Engineer: The binder covers a patch of strands and neighbouring loops on a carboxypeptidase regulatory-like domain-containing protein from Planctomycetota.

The target sequence is MKLPYVLTSRLATTTLAAIALIGLTGCGSGAGVAPVSGTVTLDGQPLANALVSFYPQEEGKRFSTGTTDASGRYELVYTNDQHGAAIGKHTVKITTATVQGEGGPARPPKEKLPAKYNDESKLIVDVTSGSNDSTNFDLQSK

The starting 65-residue minibinder is QPEEYDVEEIDDLEDFGYSFLIELKDKKKSIPVKAKSKRALRRAIKAIKEDYPGATLKLYQLPKQ

Predicted starting complex, target first:
Amino acid sequence: MKLPYVLTSRLATTTLAAIALIGLTGCGSGAGVAPVSGTVTLDGQPLANALVSFYPQEEGKRFSTGTTDASGRYELVYTNDQHGAAIGKHTVKITTATVQGEGGPARPPKEKLPAKYNDESKLIVDVTSGSNDSTNFDLQSK
Amino acid sequence: QPEEYDVEEIDDLEDFGYSFLIELKDKKKSIPVKAKSKRALRRAIKAIKEDYPGATLKLYQLPKQ
Repeated sequence: MKLPYVLTSRLATTTLAAIALIGLTGCGSGAGVAPVSGTVTLDGQPLANALVSFYPQEEGKRFSTGTTDASGRYELVYTNDQHGAAIGKHTVKITTATVQGEGGPARPPKEKLPAKYNDESKLIVDVTSGSNDSTNFDLQSK
Repeated sequence: QPEEYDVEEIDDLEDFGYSFLIELKDKKKSIPVKAKSKRALRRAIKAIKEDYPGATLKLYQLPKQ
């Protein structure tokens, strides 16, 4: 597995930075999972059908994904039976280039997002205990 | 960890949906695939291999959503 860990300040647009006081959760509970949801916009418009992937920076932790709906809203799924993501820091990738295998082209469509949001991602999010229900990404095409 | 597969292991897939995240080794690229059949998944993998010859692919089956 290749994880290019590139730190970025782009998450400064996250409206719930004040939740940092909640990030003092204890480390003794092991692999906790917390809910994560939010919205994705591109140039101020909802971005539908984007895959949002949260890759934990901690080794041995399972990654989580969610697909945005028509209003740009996503909710992360961890397992078939559990929503959310592992508690801790994640590198986030957002891609629009999903292959639709049934009846459509076999090749990925053209990616709409700059590489800094996917292949070269520098997006870092800290998943905390409690709710992470305003984990928003306001992306720019340029 | 999501269930990881090599391309040769496609026949071992569960019957729960065929949504995958395909990672290309050494390219730092991840390609999501929504397939309703193993045939559709194989078509997508073939096309990806044509676009990225020599790449090693790891397939992660995504939870049903």

How do they meet?

Analyst: Every structure and binding effect here is inferred by computation, not measured. Binder P2, L21, Y60 and L62 gather around target F63. The binder's second strand pairs backbones with target V99, and its helix lies along the loop that follows. Each trial is compared with the reference, the best design so far.

Engineer: What does E23D/P32Y/P63I do?

Analyst: The predicted effect is strongly negative, with no reliable placement of the binder. The swaps shorten the acid bonded to target Y55 and replace prolines resting against target L51 and V77. Any could be responsible.

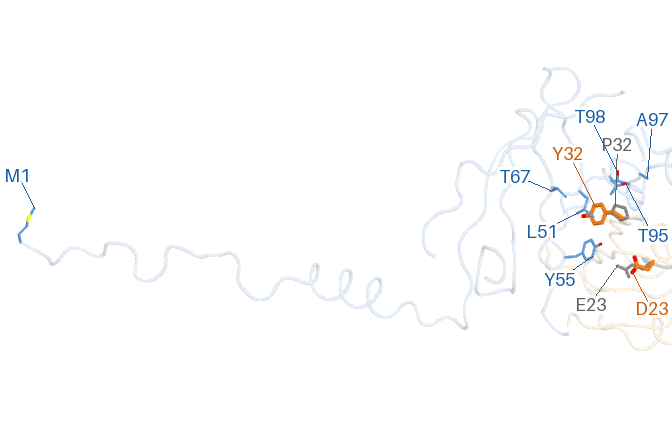
P32Y and E23D near target L51, Y55 and T98, with old side chains gray, new ones orange and target residues blue. These views use one predicted model apiece and draw its polar contacts as dashes; some don't hold up in repeat predictions, and the text doesn't count them.

Engineer: And V7P/D51E?

Analyst: This is predicted to be positive and becomes the reference. Binder residue 51 trades a salt bridge with target R107 for packing against P108, while binder I48 gains target V99. Binder P7 makes no lasting contact but might stiffen its loop, so credit is unresolved.

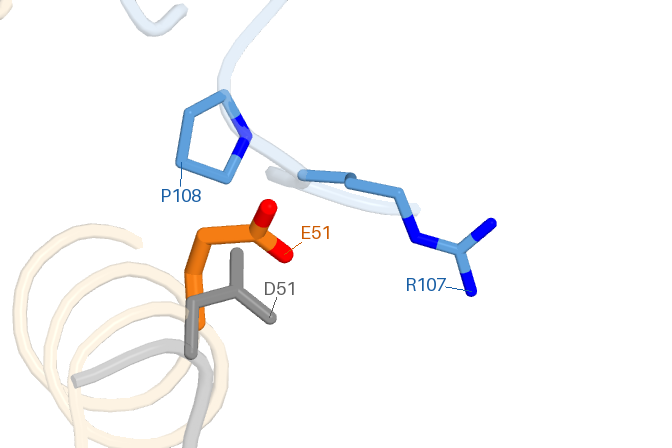
D51E beside target R107 and P108.

Engineer: How does I31V/L62M fare?

Analyst: The prediction is strongly negative. Valine, like isoleucine, only grazes the target, and methionine adds target T65 to its neighbours. However, binder E23 loses its hydrogen bond to target Y55 and binder P63 leaves target N80, which may outweigh that gain.

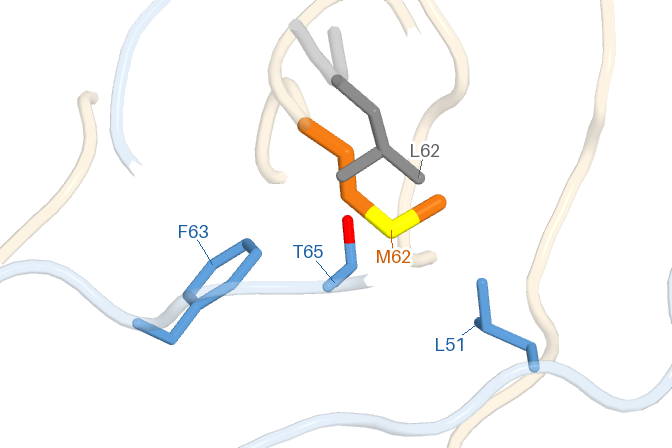
L62M among target L51, F63 and T65.

Engineer: What about Q1M/K34R?

Analyst: Its predicted effect is negative. Methionine lies against target F63 but lacks glutamine's backbone hydrogen bond to target R62. Arginine preserves the backbone pairing with target V99 and G101 while losing T98 packing.

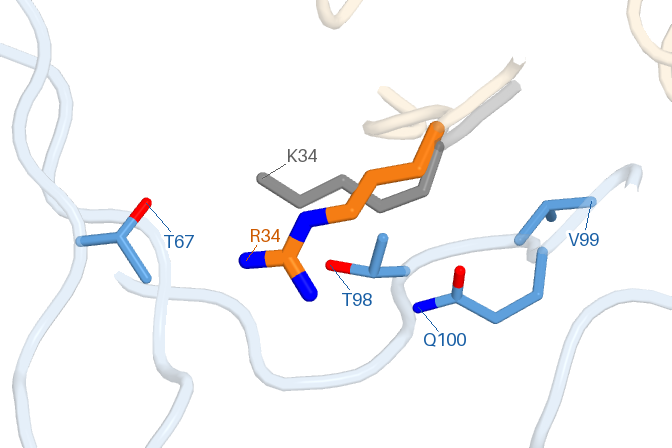
K34R near target T98, V99 and Q100.

Engineer: What follows from L21Y/P32F/L62V?

Analyst: A strongly negative prediction, without a dependable pose. The original side chains cover target F63, L51 and T98. Reshaping them together may spoil that fit.

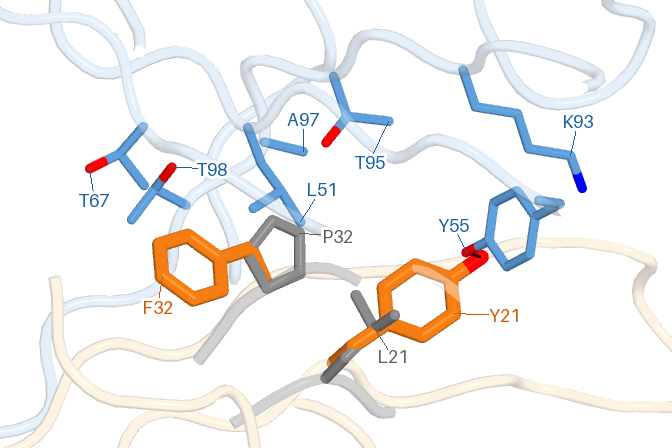
P32F and L21Y near target L51, Y55 and T98.

Engineer: And E9Q/Y18S/K46R?

Analyst: The modelled effect is positive, so all three swaps join the reference. None of these positions holds a steady target contact before or after, and the contacts do not explain the gain.

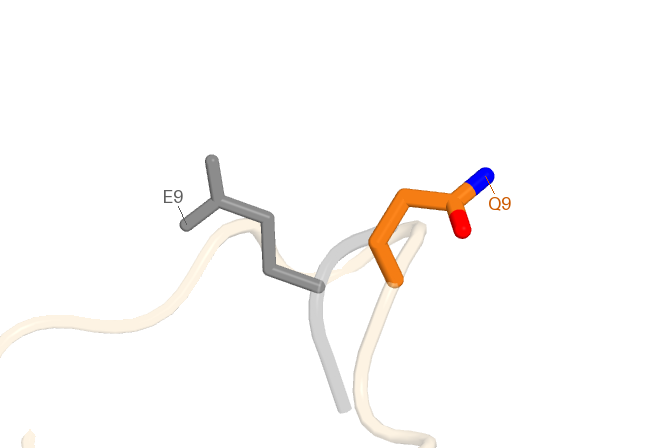
E9Q, with no target residue close enough to draw.

Engineer: How about Q1K/P2I?

Analyst: That comes out strongly negative in the prediction. The backbone bond to target R62 disappears, and isoleucine only brushes the surface, whereas proline nestles against target R62 and F63. Lysine's charge may also suit that arginine poorly.

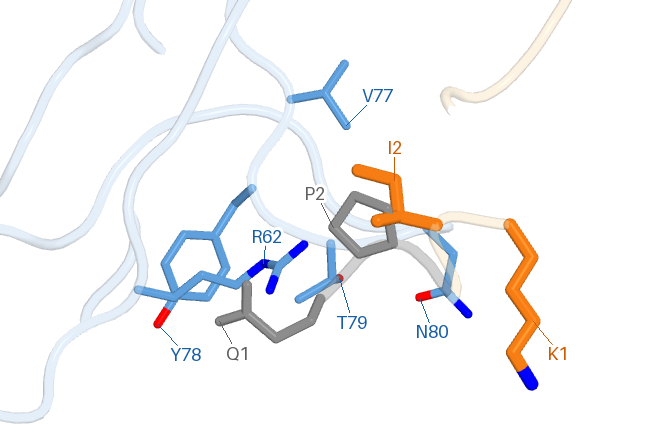
P2I and Q1K near target R62, Y78 and N80, with the old binder laid onto the new pose.

Engineer: What happens with L13I/A47L?

Analyst: The predicted effect is positive, and both swaps carry forward. Leucine rests against target A106 and P108, which alanine hardly reaches, and binder R43 gains hydrogen bonds to the backbone of target Q100, G104 and P105. Better nonpolar filling plausibly settles this loop, though binder I13, away from the interface, could contribute.

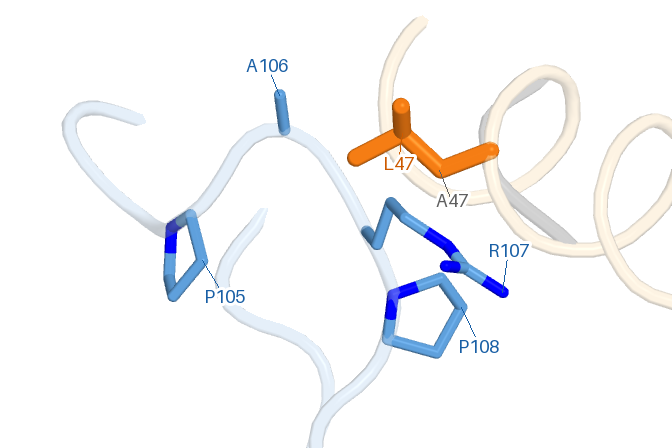
A47L beside target A106, R107 and P108.

Engineer: And K34A/L62R?

Analyst: Negative, as modelled. Alanine retains the backbone pairing but gives up packing on target T98 and Q100. The new arginine forms hydrogen bonds, yet sacrifices leucine's nonpolar contacts and brings a like charge near target R62. Binder Q1 also loses its hold.

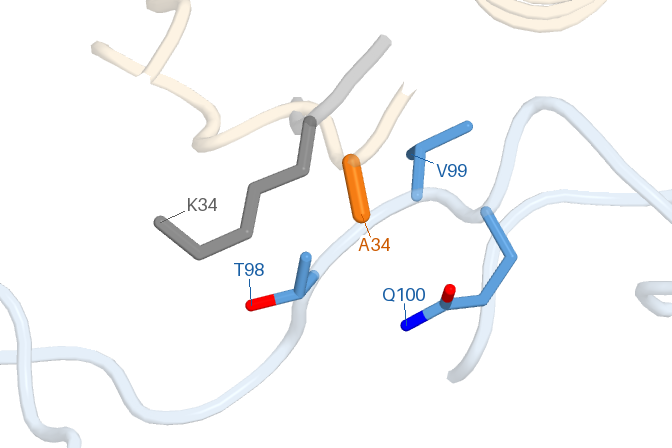
K34A beside target T98, V99 and Q100.

Engineer: What does E14D/K34Y/L47E give?

Analyst: A negative predicted effect. Tyrosine keeps lysine's contacts, and binder residue 14 stays off the interface. Glutamate loses target P108, while the salt bridge from binder E51 to target R107 breaks. That suggests, without isolating it, a nonpolar preference at binder position 47.

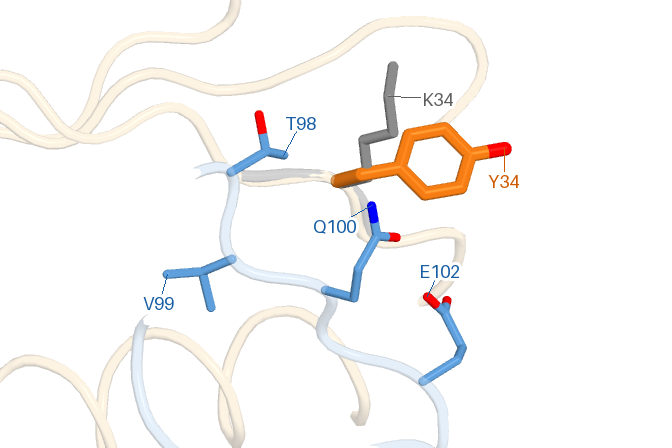
K34Y near target T98, Q100 and E102.

Engineer: How does E23R/K34R/K36I compare?

Analyst: The computed effect is strongly negative, and no trustworthy pose emerges. The replaced residues engage target Y55, T98, Q100 and E102, so several areas could be disturbed.

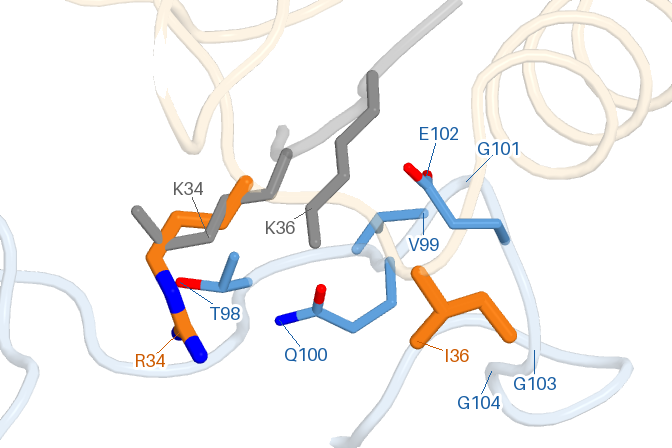
K34R and K36I near target T98, Q100 and E102, with the variant laid onto the earlier design's pose.

Engineer: And just E23R/K34R?

Analyst: Again the prediction is strongly negative, even without K36I. The binder shifts, its residue 23 leaves target Y55, and its residue 34 loses the backbone pairing. Since K34R keeps that pairing alongside Q1M, the charge reversal at 23 is the likelier disruption.

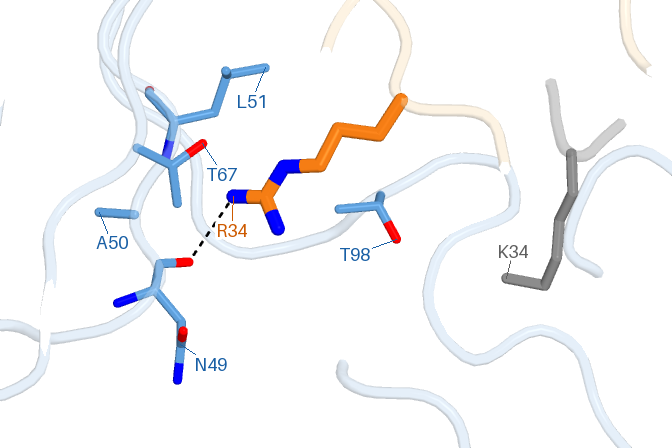
K34R near target L51, T67 and T98, with the old binder laid onto the new pose.

Engineer: What about R43D/Q65M?

Analyst: This trial is predicted to be negative. Methionine gains packing around target V77 and H83, but aspartate replaces arginine's hydrogen bonds along the target loop with a bond to E102. A long donor probably suits those backbone carbonyls better.

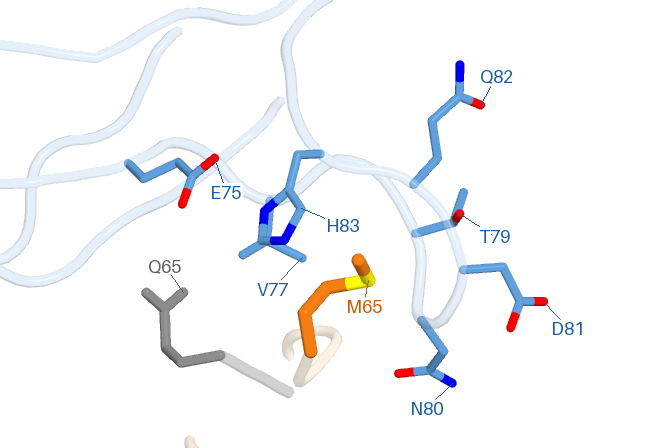
Q65M near target V77, N80 and H83.

Engineer: And L21F/V33A?

Analyst: The modelled effect is strongly negative. Phenylalanine reaches beyond target F63 to L51 and S53, but the bonds from binder E23 to target Y55 and binder K28 to target K93 vanish. The ring may displace its neighbours. Binder residue 33 only skims the target either way, though alanine could loosen the fold.

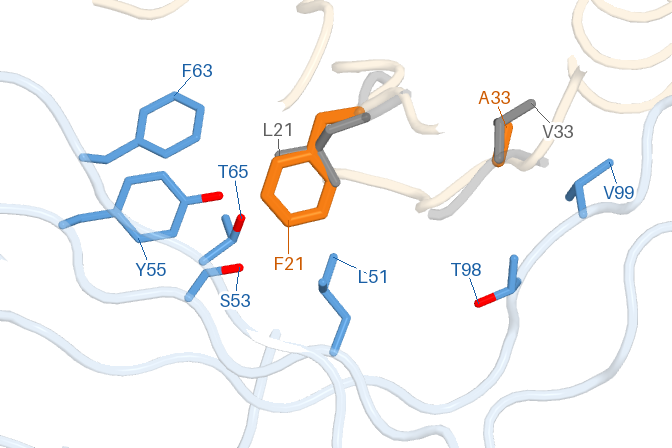
L21F and V33A near target L51, S53, F63 and V99.

Engineer: What comes of P32F/A40N?

Analyst: The prediction is negative. Phenylalanine keeps the backbone bond to target V99 while exchanging T95 for T67, and asparagine retains alanine's partners. Binder K36 loses target E102 and binder R43 loses target G101, so added bulk may nudge that loop.

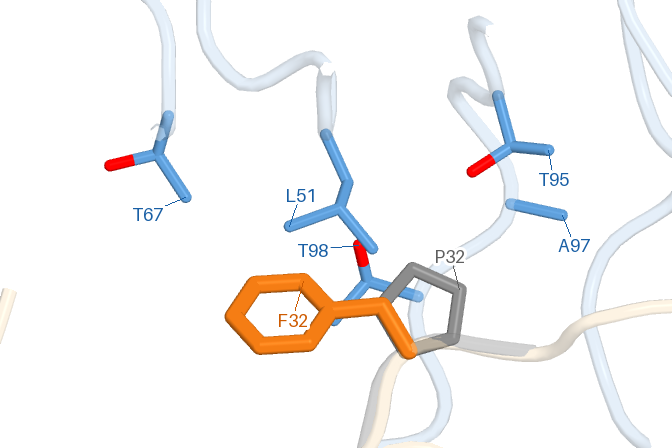
P32F among target L51, T67, T95 and T98.

Engineer: How about K29H/L62T?

Analyst: A strongly negative effect is predicted. Histidine replaces the salt bridge to target D119 with a hydrogen bond. Threonine loses target L51 and scarcely reaches F63 and T65, probably being too short and polar there.

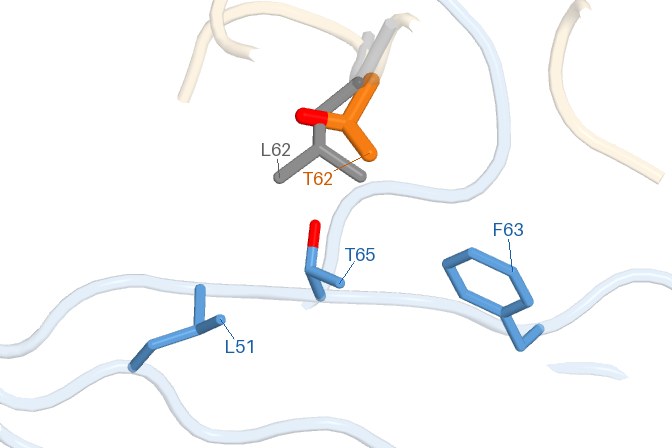
L62T beside target L51, F63 and T65.

Engineer: And P32T/P63D?

Analyst: Strongly negative, by the prediction. Threonine adds a backbone bond to target A97 but gives up L51 and T95. Aspartate abandons target V77 and T79. The prolines' packing and rigidity seem to outweigh the added bond.

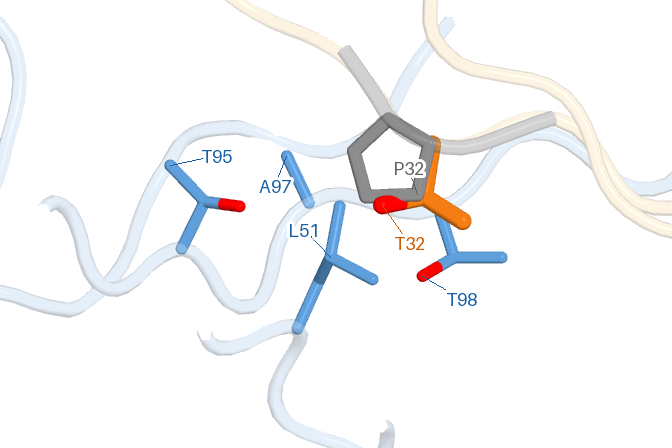
P32T near target L51, T95, A97 and T98.

Engineer: What does A40G/A44L do?

Analyst: Its computed effect is negative. Leucine gains packing across target V99 to G101, but binder I48 loses target V99, and glycine has little contact with target G101 and E102. Glycine may also destabilize the helix.

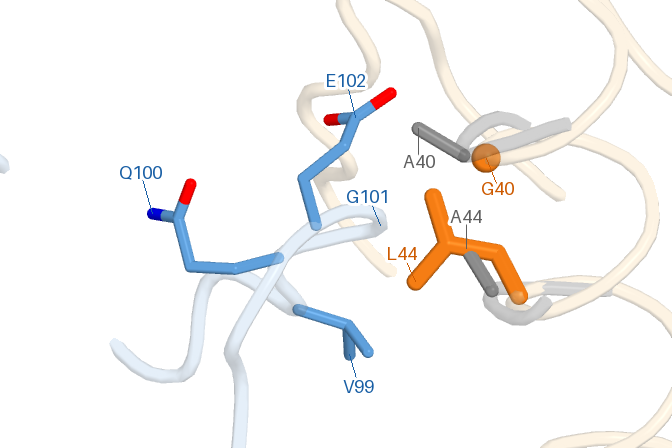
A44L and A40G beside target V99 through E102.

Engineer: And Q1T/R43Y?

Analyst: Here the predicted effect is negative. Threonine keeps the backbone bond to target R62 but loses K61 and F63. Tyrosine leans on target G101 without replacing arginine's hydrogen bonds, so both swaps remove polar contacts.

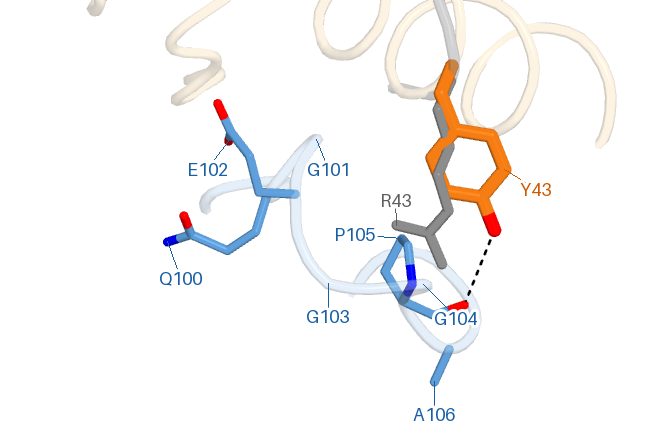
R43Y near target Q100, G101, G104 and P105.

Engineer: Which design is best overall?

Analyst: The reference carrying V7P/E9Q/L13I/Y18S/K46R/A47L/D51E. It is predicted to be far better than the start, with a confidently modelled interface.

Its sequence is QPEEYDPEQIDDIEDFGSSFLIELKDKKKSIPVKAKSKRALRRAIRLIKEEYPGATLKLYQLPKQ

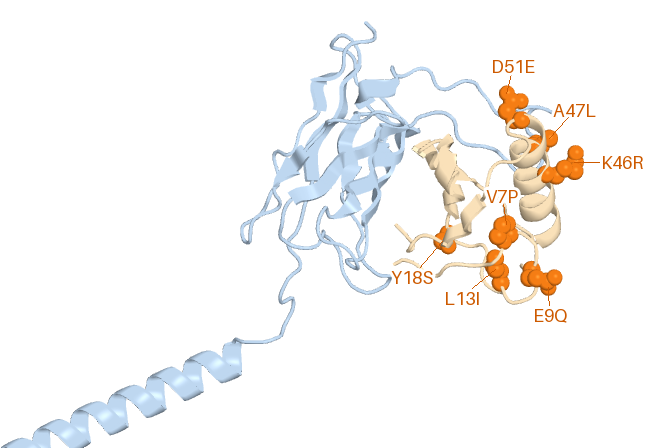
The final complex, with the target pale blue, the binder pale orange and side chains differing from the start as orange spheres.

Engineer: What does this target want from a binder?

Analyst: Because the swaps come in groups, individual preferences are inferences. Around target F63, the predictions favor binder Q1 and P2 with leucines at 21 and 62, beside the unvaried Y60. They favor prolines at binder 32 and 63, glutamate at 23 for target Y55, and lysine at 29 for target D119.

Along the target loop from V99 to P108, they favor backbone pairing through binder P32 and K34, a small alanine at 40, arginine donating hydrogen bonds at 43, nonpolar leucine at 47, and glutamate at 51 facing target R107.

They disfavor designs with aromatic rings at binder 21 or 32, positive charge at 23 or 62, or acids at 43, 47 or 63, and generally those that gain a local contact by giving up established ones elsewhere.